A phenylalanine on a helix, flanked by alanine and leucine side chains, marks the site that this nanobody is modelled to cover. The target is a SnoaL-like domain-containing protein from Actinomycetes.

Target sequence: MSQQNIELVRGGYQSFANGDTESLMALFDEDIEWVQPGESAVSGTYRGKAELGEFLVALAAKEPTISPRRFLADGETVIVLSEATIGGETGHSAEVYTIRNGKTMRVQVYGDTAMMERQYGRKPVAATG

Starting nanobody: EVQLVESGGGLVQPGGSLRLSCAASGRSRGIFAMGWYRQAPGKGRELVAGILAGIGATGYADSVKGRFTISRDNAKNTLYLQMNSLRPEDTAVYYCAFFKPREDGDEYRFYAYWGQGTLVTVSS

The predicted pose of the binder on its target:
């Protein structure tokens, strides 16, 4: 189960590398929630596959290099300890996957929010009401 | 190698419409995503609209939602941006981009192929 969940997450990277968006998106639940922390232009909570796709397109614009270094699992949880290099700057992150019935339900990123703000810019502060 | 050529830019009055095209030539196998970006003078390049290859999921910057539509002609390998209800703040050089990931050892790299840009001016 834990090894099976790790292989599911690894398979996502392989689908990505092949440009196989259909297989990649099939690994996520229809109600997937991806949480990118911080105040960068790509930060936010992305719900559903359409919003997740929007996030991935925005992320790709800075040509990141993503290096998943370790895969850890406990029950329904997989943690990927990763490095990302963007604009010559390297940051570290943990991506916490919640997996149920062979589908990723949620990804919570814990990462280098300062680097993401430097590389992608800050999003505008919303006006309060 | 993918080469991208944008066309369809020009001068248009506020409220008008333009349709941008991005013709791709060369090898486009393994393209993960495509998008339109824009850059106003003195500003950084920003995403306007994106589309995933294969499943066709689309996304838009908040400033253009409801006014712009990204689409793709699979047979011609051409990306489009329909721009309606244009405003002076939409004035920019518009770029298309194709994104191709590659695995290199333990790393996954995005590669972006960019066009030369097409100028859109919205002015009375």
């Amino acid at each position: 189960m834990s090894q099976q969940n790790i292989e599911l997450v690894r398979g996502g990277y392989q689908s990505f590398a092949n440009g196989d968006t259909e297989s990649l998106m099939a690994l996520f639940d229809e109600d997937i929630e991806w949480v990118q922390p911080g105040e960068s232009a790509v930060s936010g909570t992305y719900r559903g596959k359409a919003e997740l796709g929007e996030f991935l397109v925005a992320l790709a614009a800075k040509e990141p290099t993503i290096s998943p270094r370790r895969f850890l699992a406990d029950g329904e949880t997989v943690i990927v300890l990763s490095e990302a290099t963007i604009g010559g700057e390297t940051g570290h992150s943990a991506e916490v996957y919640t997996i149920r019935n062979g589908k990723t339900m949620r990804v919570q990123v814990y990462g280098d929010t300062a680097m993401m703000e430097r590389q992608y810019g800050r999003k505008p502060v919303a006006a309060t009401g | 190698e993918v080469q991208l050529v944008e066309s369809g830019g020009g001068l248009v009055q506020p409220g008008g419409s333009l349709r941008l095209s991005c013709a791709a030539s060369g090898r486009s196998r393994g393209i993960f995503a495509m998008g339109w970006y824009r850059q106003a003078p003195g500003k950084g390049r920003e995403l306007v609209a994106g589309i995933l290859a294969g499943i066709g999921a689309t996304g838009y910057a908040d400033s253009v939602k409801g006014r712009f539509t990204i689409s793709r002609d699979n047979a011609k390998n051409t990306l489009y941006l329909q721009m309606n209800s244009l405003r002076p703040e939409d004035t920019a050089v518009y770029y298309c981009a194709f994104f191709k990931p590659r695995e290199d050892g333990d790393e996954y790299r995005f590669y972006a192929y960019w066009g030369q840009g097409t100028l859109v001016t919205v002015s009375s």

Every structure and every gain or loss in binding described here is computed, and none has been measured. Residues are numbered sequentially along each chain, without an antibody numbering scheme.

In the starting model, that phenylalanine, the target's Phe16, meets the binder's Phe32 from CDR1 and Pro101, Tyr108 and Phe110 from CDR3. CDR2 lies by the target's Thr21, while framework residues rest on the helix bearing its Val57 and Ala61. Each variant is made from the best design so far, the incumbent, and compared with it.

The first variant changes phenylalanine 110 to valine in CDR3. The old ring lies against the target's Phe16, Ala60, Glu63 and Pro64, and the backbone hydrogen-bonds to that of Pro64. The variant ranks higher and becomes the incumbent. Valine keeps all these contacts, and others appear, including a hydrogen bond from the binder's Glu107 to the target's Ser67. A smaller hydrophobic side chain may let the surrounding loops settle closer.

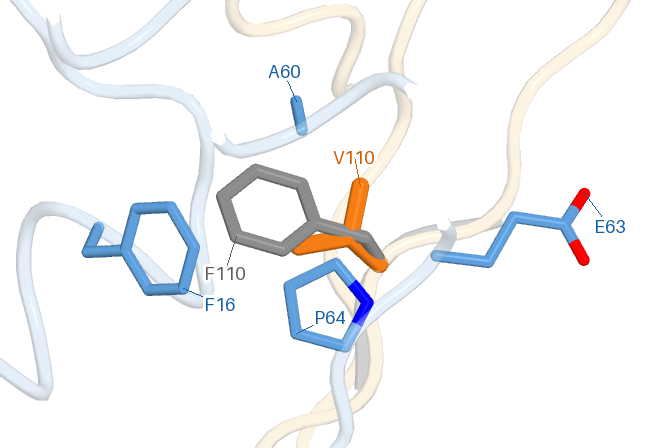
Phenylalanine 110 to valine beside the target's Phe16, Ala60, Glu63 and Pro64, with the old side chain gray, the new one orange and target residues blue. Only one of the repeated predictions is pictured each time, with dashes for its possible hydrogen bonds; the text follows the consensus of the predictions, so the two can differ.

In CDR1, glycine 30 to asparagine adds a side chain where the binder only grazes the target's Asn18 and Gly19. The ranking hardly moves, so glycine stays. Asparagine does rest against Asn18, but such a peripheral contact probably buries too little surface to matter.

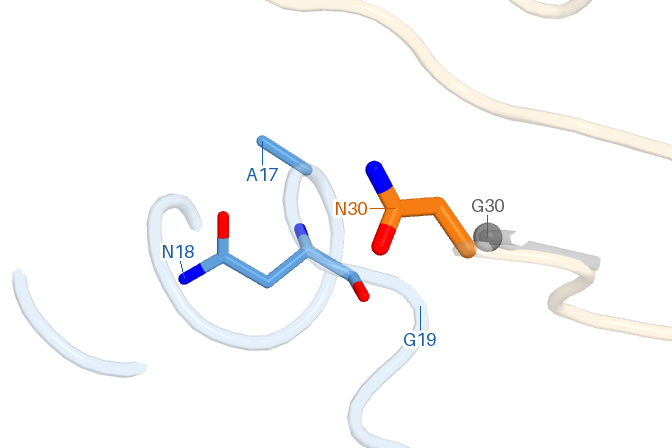
Glycine 30 to asparagine, with the target's Ala17, Asn18 and Gly19.

The next variant pairs glycine 59 to threonine in CDR2 with tyrosine 111 to proline in CDR3. The glycine lightly brushes the target's Ala50 and Glu54, and the tyrosine its Glu63. The pair underperforms badly in silico and is dropped. The model cannot place this binder reliably. Proline restricts the backbone and threonine needs more room than glycine, so either could distort a loop.

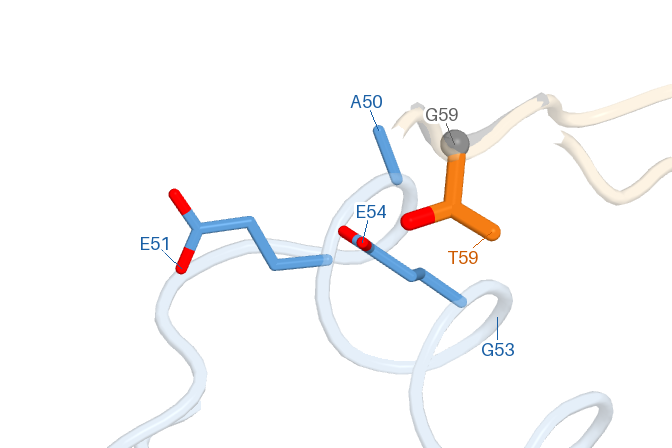
Glycine 59 to threonine near the target's Ala50, Gly53 and Glu54, with the variant laid onto the earlier design's pose.

Glycine 54 to glutamine in CDR2 comes with phenylalanine 99 to leucine in CDR3. The glycine scarcely reaches the target's Thr21, while the phenylalanine covers its Val57, Ala60 and Ala61. The modelled interface improves, and both substitutions are carried forward. Glutamine lies along the target's Asp20 and Glu22 and hydrogen-bonds to the backbone of Thr21 and Glu22, whereas leucine retains only Ala60. An amide suits the exposed backbone at the start of a helix, although its contribution cannot be separated from leucine's.

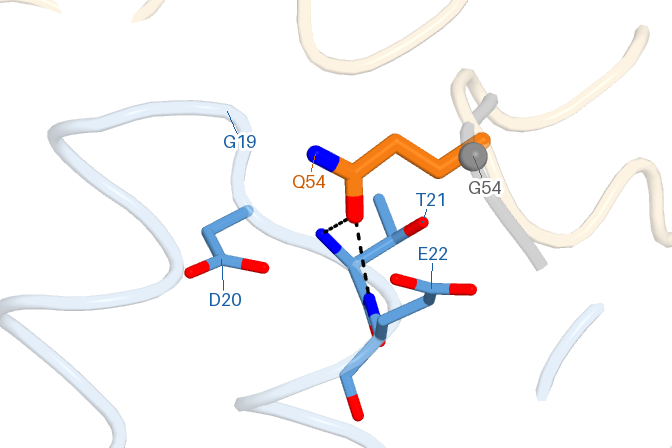
Glycine 54 to glutamine, with the target's Gly19, Asp20, Thr21 and Glu22.

Four substitutions follow together: glycine 30 to threonine, leucine 52 to serine, glutamate 103 to tryptophan and arginine 109 to tyrosine. The glycine skims the target's Asn18 and Gly19, and the CDR2 leucine sits on its Gly53 and Val57. In CDR3, the glutamate hydrogen-bonds to the target's Gln14 and the arginine leans on its Thr65. By the model, this variant is far less likely to bind, and it is discarded. No dependable pose emerges. Lost hydrophobic packing or added aromatic bulk could be responsible.

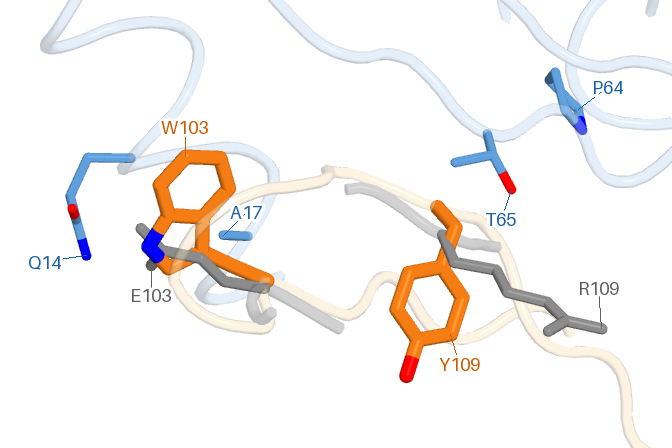
Arginine 109 to tyrosine and glutamate 103 to tryptophan, with the target's Gln14, Ala17, Pro64 and Thr65.

Another variant combines isoleucine 55 to threonine and alanine 57 to tyrosine in CDR2 with proline 101 to valine and glutamate 107 to threonine in CDR3. On the target, the isoleucine contacts Thr21, Glu22 and Met25, the alanine Gly53, the proline Phe16 and Ala17, and the glutamate Thr65 and Ser67. The combination outperforms the incumbent in silico and replaces it.

The binder's Thr55 adds a hydrogen bond to the target's Thr21, and its Tyr57 spreads over the target's Met25, Lys49, Ala50 and Gly53. Valine keeps proline's partners, and the binder's Thr107 preserves the hydrogen bond to Ser67. The richer CDR2 contacts plausibly explain the gain, but no substitution is tested alone.

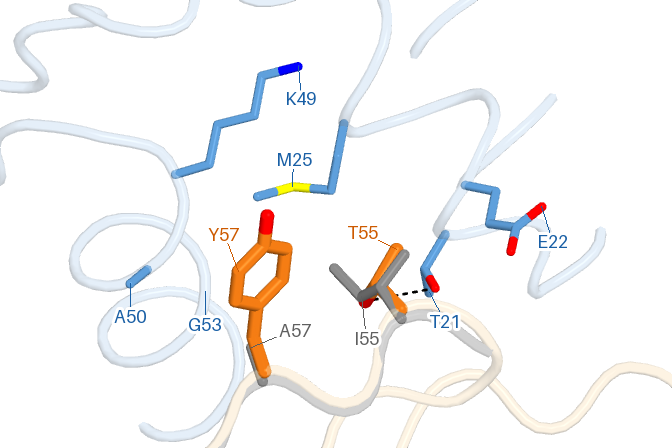
Isoleucine 55 to threonine and alanine 57 to tyrosine, with the target's Thr21, Glu22, Met25, Lys49, Ala50 and Gly53.

Within CDR2, glutamine 54 to threonine is tried with glycine 59 to histidine. The glutamine bonds to the backbone of the target's Thr21 and Glu22, and the glycine just reaches its Glu54 and Val57. The variant ranks about level and is not adopted. Threonine bonds to the same stretch of backbone, suggesting that a shorter polar side chain can serve. Histidine meets the target's Glu54, Val57 and Ala58, but the binder's Leu47 loses Val57, so the changes may offset each other.

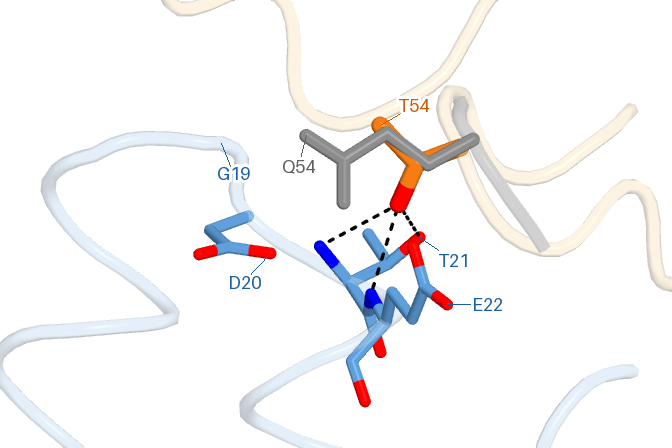
Glutamine 54 to threonine beside the target's Asp20, Thr21 and Glu22.

Phenylalanine 32 to leucine shrinks a CDR1 side chain that spans the target's Phe16, Gly19, Thr21 and Leu24. Predicted binding is essentially unchanged, and the incumbent stands. Leucine touches only Phe16, which suggests that the ring's other contacts contribute little.

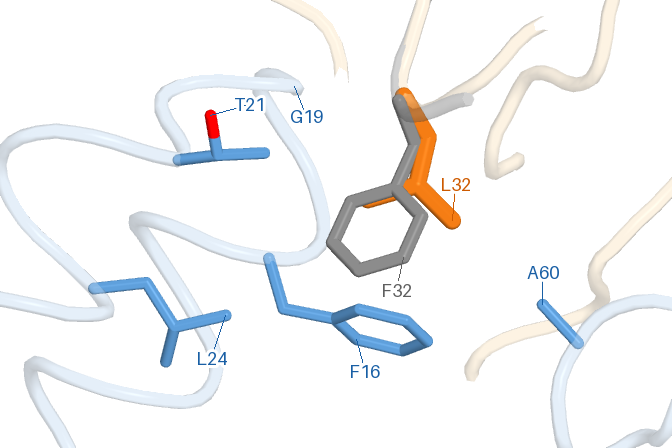
Phenylalanine 32 to leucine, with the target's Phe16, Gly19, Thr21, Leu24 and Ala60.

Valine 101 to leucine lengthens a CDR3 side chain seated on the target's Phe16 and Ala17. The modelled interface deteriorates sharply, so valine stays. Leucine has the same partners, while the binder's Phe32 loses the target's Gly19, Thr21 and Leu24. The preceding variant sheds those contacts without penalty, so their loss alone is a poor explanation. More likely, leucine fits a tight space badly and shifts the binder.

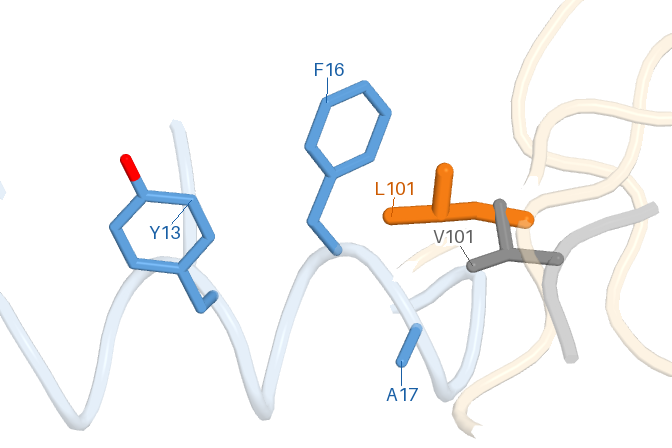
Valine 101 to leucine, with the target's Tyr13, Phe16 and Ala17.

Isoleucine 51 to alanine trims a CDR2 residue in marginal contact with the target's Val57. It is expected neither to help nor to hurt, and is left behind. Alanine is just as marginal, so this side chain probably does little at the interface.

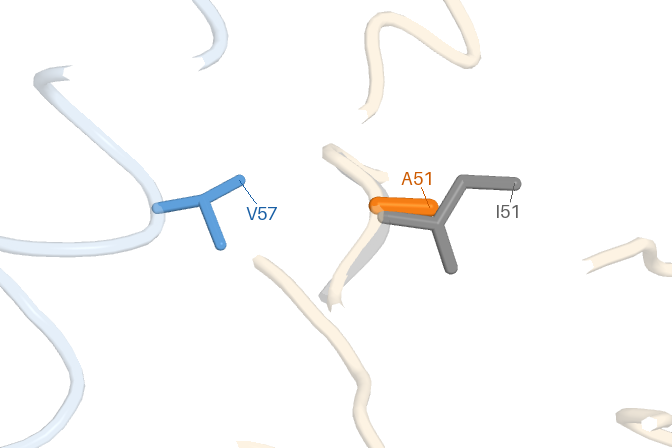
Isoleucine 51 to alanine near the target's Val57.

Leucine 52 to serine returns, now with aspartate 106 to tryptophan, tyrosine 108 to serine and valine 110 to lysine in CDR3. The leucine contacts the target's Leu56 and Val57, the aspartate forms a salt bridge with its Arg69, and the valine meets its Phe16, Glu63 and Pro64. The tyrosine nestles among the target's Tyr13, Phe16, Ala17 and Pro68, hydrogen-bonding to Gln14 and the Ile66 backbone.

This variant ranks far lower and is rejected. Its placement is too uncertain to read contacts from. Removing a ring and introducing a charge beside Phe16 could spoil the hydrophobic centre, though the blame cannot be assigned to one substitution.

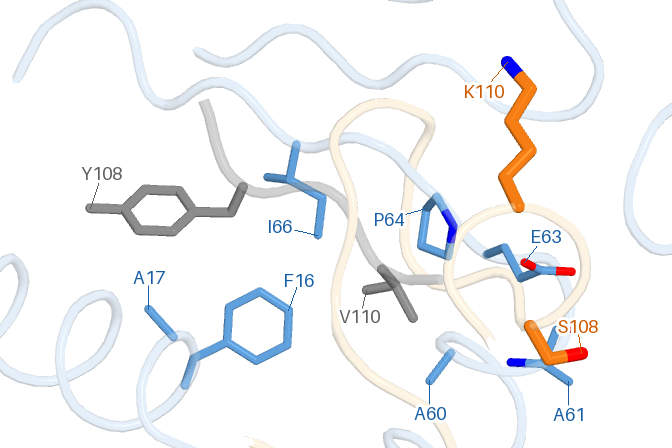
Tyrosine 108 to serine and valine 110 to lysine, laid onto the earlier design's pose near the target's Phe16, Ala17, Glu63, Pro64 and Ile66.

Aspartate 106 to glutamine and tyrosine 111 to serine alter the partner of the target's Arg69 and a residue that grazes its Glu63. The result is a near tie in silico, and neither is kept. The salt bridge disappears, and serine remains at the fringe of Glu63. Exposed ion pairs often add little because water competes for both charges, which may apply here.

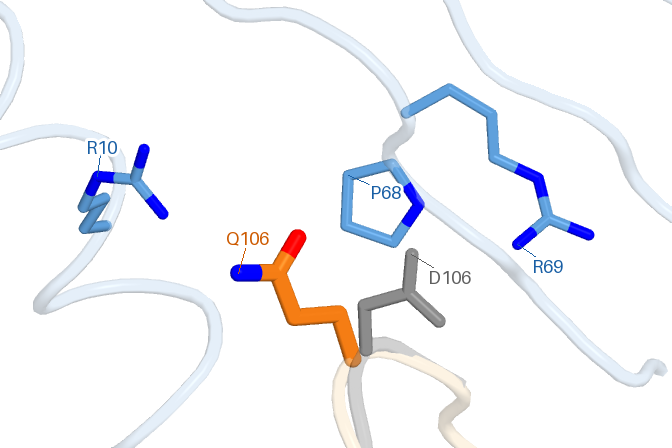
Aspartate 106 to glutamine, with the target's Arg10, Pro68 and Arg69.

Aspartate 106 to glycine, on its own, removes the side chain that pairs with the target's Arg69. Again the ranking holds steady, and aspartate remains. Glycine only skims the target's Ile66, Ser67 and Pro68, and the binder's Glu103 loses its hydrogen bond to Gln14. Both polar links therefore look dispensable in the model.

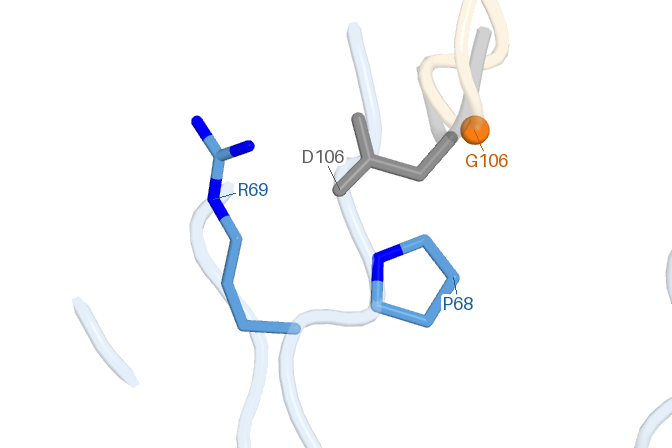
Aspartate 106 to glycine beside the target's Pro68 and Arg69.

Valine 101 to lysine changes the residue resting on the target's Phe16 and Ala17. This substitution is expected to hurt greatly and is not retained. Lysine still reaches both, and the surrounding contacts shift just as they do with leucine. Since a neutral and a charged replacement behave alike, length or shape is a likelier cause than charge alone.

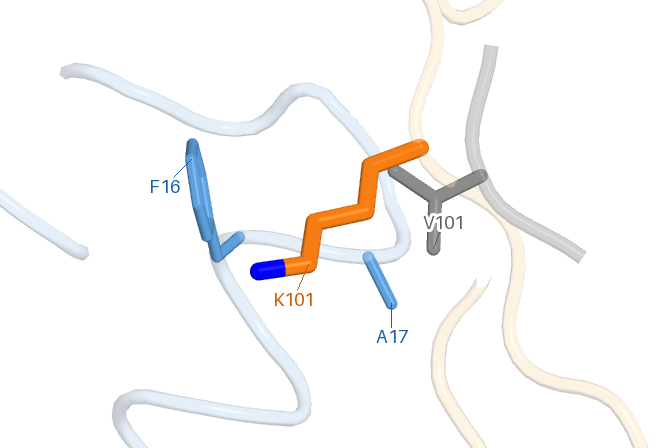
Valine 101 to lysine, with the target's Phe16 and Ala17.

Leucine 99 to arginine puts a positive charge where CDR3 touches the target's Ala60. The variant is about as likely to bind, by the model, so leucine stays. Arginine forms a salt bridge with the target's Glu63 and bonds to its Ala61 backbone, but the binder's Ala112 loses its own hydrogen bond to Glu63. The new interactions may merely repay what is lost.

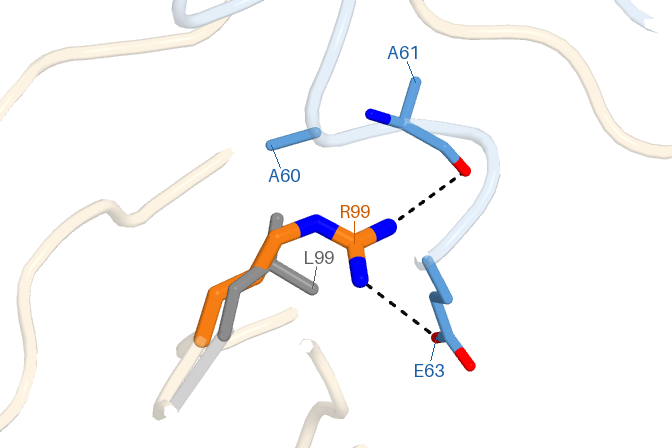
Leucine 99 to arginine, with the target's Ala60, Ala61 and Glu63.

Glycine 50 to serine in CDR2 accompanies leucine 99 to aspartate. The glycine brushes the target's Val57, and the leucine lies on its Ala60. The pair ranks lower and is set aside. Serine now presses against Val57, and aspartate still contacts Ala60. A negative charge near the target's Glu63 may be unwelcome where leucine and arginine are accepted, although crowding by serine could also contribute.

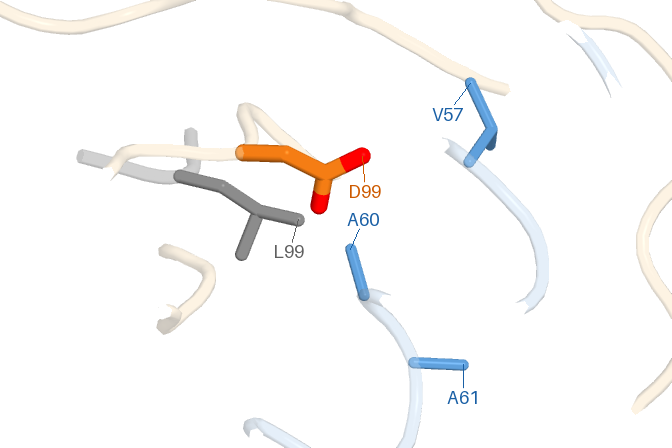
Leucine 99 to aspartate, with the target's Val57, Ala60 and Ala61.

A CDR3 variant joins arginine 102 to isoleucine, aspartate 106 to glycine, valine 110 to isoleucine and tyrosine 111 to serine. The arginine has no stable partner on the target, the aspartate pairs with its Arg69, the valine contacts its Phe16, Glu63 and Pro64, and the tyrosine grazes Glu63. The model finds little difference, and the incumbent remains. The binder's Ile110 keeps valine's contacts and adds the target's Ala60, while the other new residues make faint contact at most. Position 110 appears to accept either branched hydrophobic residue.

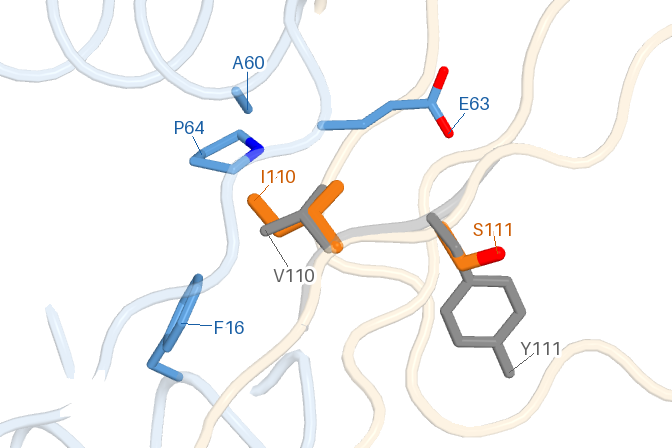
Valine 110 to isoleucine and tyrosine 111 to serine, with the target's Phe16, Ala60, Glu63 and Pro64.

Glycine 30 to leucine places a hydrophobic group where CDR1 skirts the target's Asn18 and Gly19. The variant performs much like the incumbent in silico and is not taken up. Leucine meets Asn18 just as asparagine does, suggesting that this rim offers little to either kind of side chain.

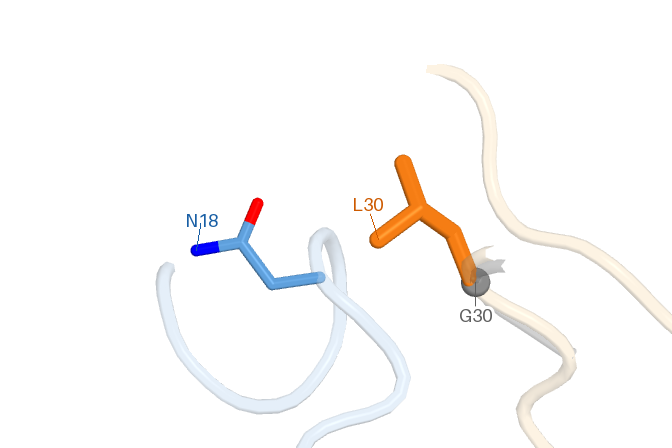
Glycine 30 to leucine beside the target's Asn18.

The best design overall carries glycine 54 to glutamine, isoleucine 55 to threonine, alanine 57 to tyrosine, phenylalanine 99 to leucine, proline 101 to valine, glutamate 107 to threonine and phenylalanine 110 to valine. It ranks far above the starting nanobody, and its interface is predicted with confidence.

Final nanobody: EVQLVESGGGLVQPGGSLRLSCAASGRSRGIFAMGWYRQAPGKGRELVAGILAQTGYTGYADSVKGRFTISRDNAKNTLYLQMNSLRPEDTAVYYCAFLKVREDGDTYRVYAYWGQGTLVTVSS

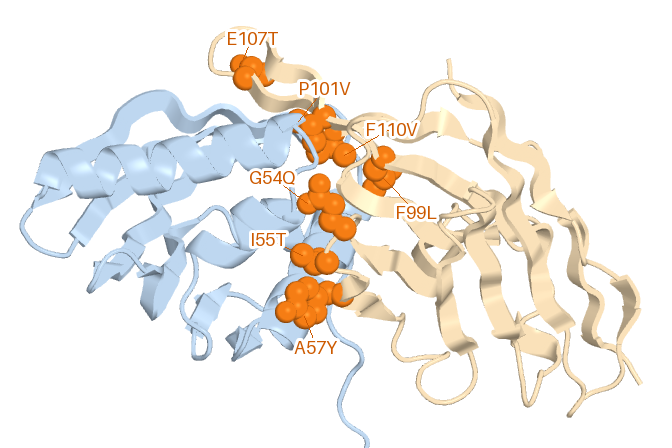
The whole final complex, with the target pale blue, the binder pale orange and side chains that differ from the start as orange spheres.

Against this target, the predictions favor compact hydrophobic side chains around its Phe16. The clearest evidence is at binder position 110, where valine outranks phenylalanine and isoleucine seems acceptable, and at 101, where valine far outranks the longer leucine and lysine. The binder's Tyr108 and Phe32 complete the cluster, though the first is never changed alone and the second can be leucine. Backbone hydrogen bonds tie CDR3 to the target's Glu63, Pro64 and Ile66.

In CDR2, the favored designs offer hydrogen-bonding side chains at 54 and 55 to the target's Thr21 and Glu22, a tyrosine at 57 to the surface around its Met25, and a leucine at 52 to its Val57. These preferences rest on combined substitutions, as does the preference for leucine or arginine over aspartate at binder position 99. Extra contact at 30 and the salt bridge at 106 make little predicted difference. The predictions argue most directly against lengthening residue 101, and they also disfavor combinations that strip hydrophobic packing from 52, 108 and 110 or pair threonine at 59 with proline at 111.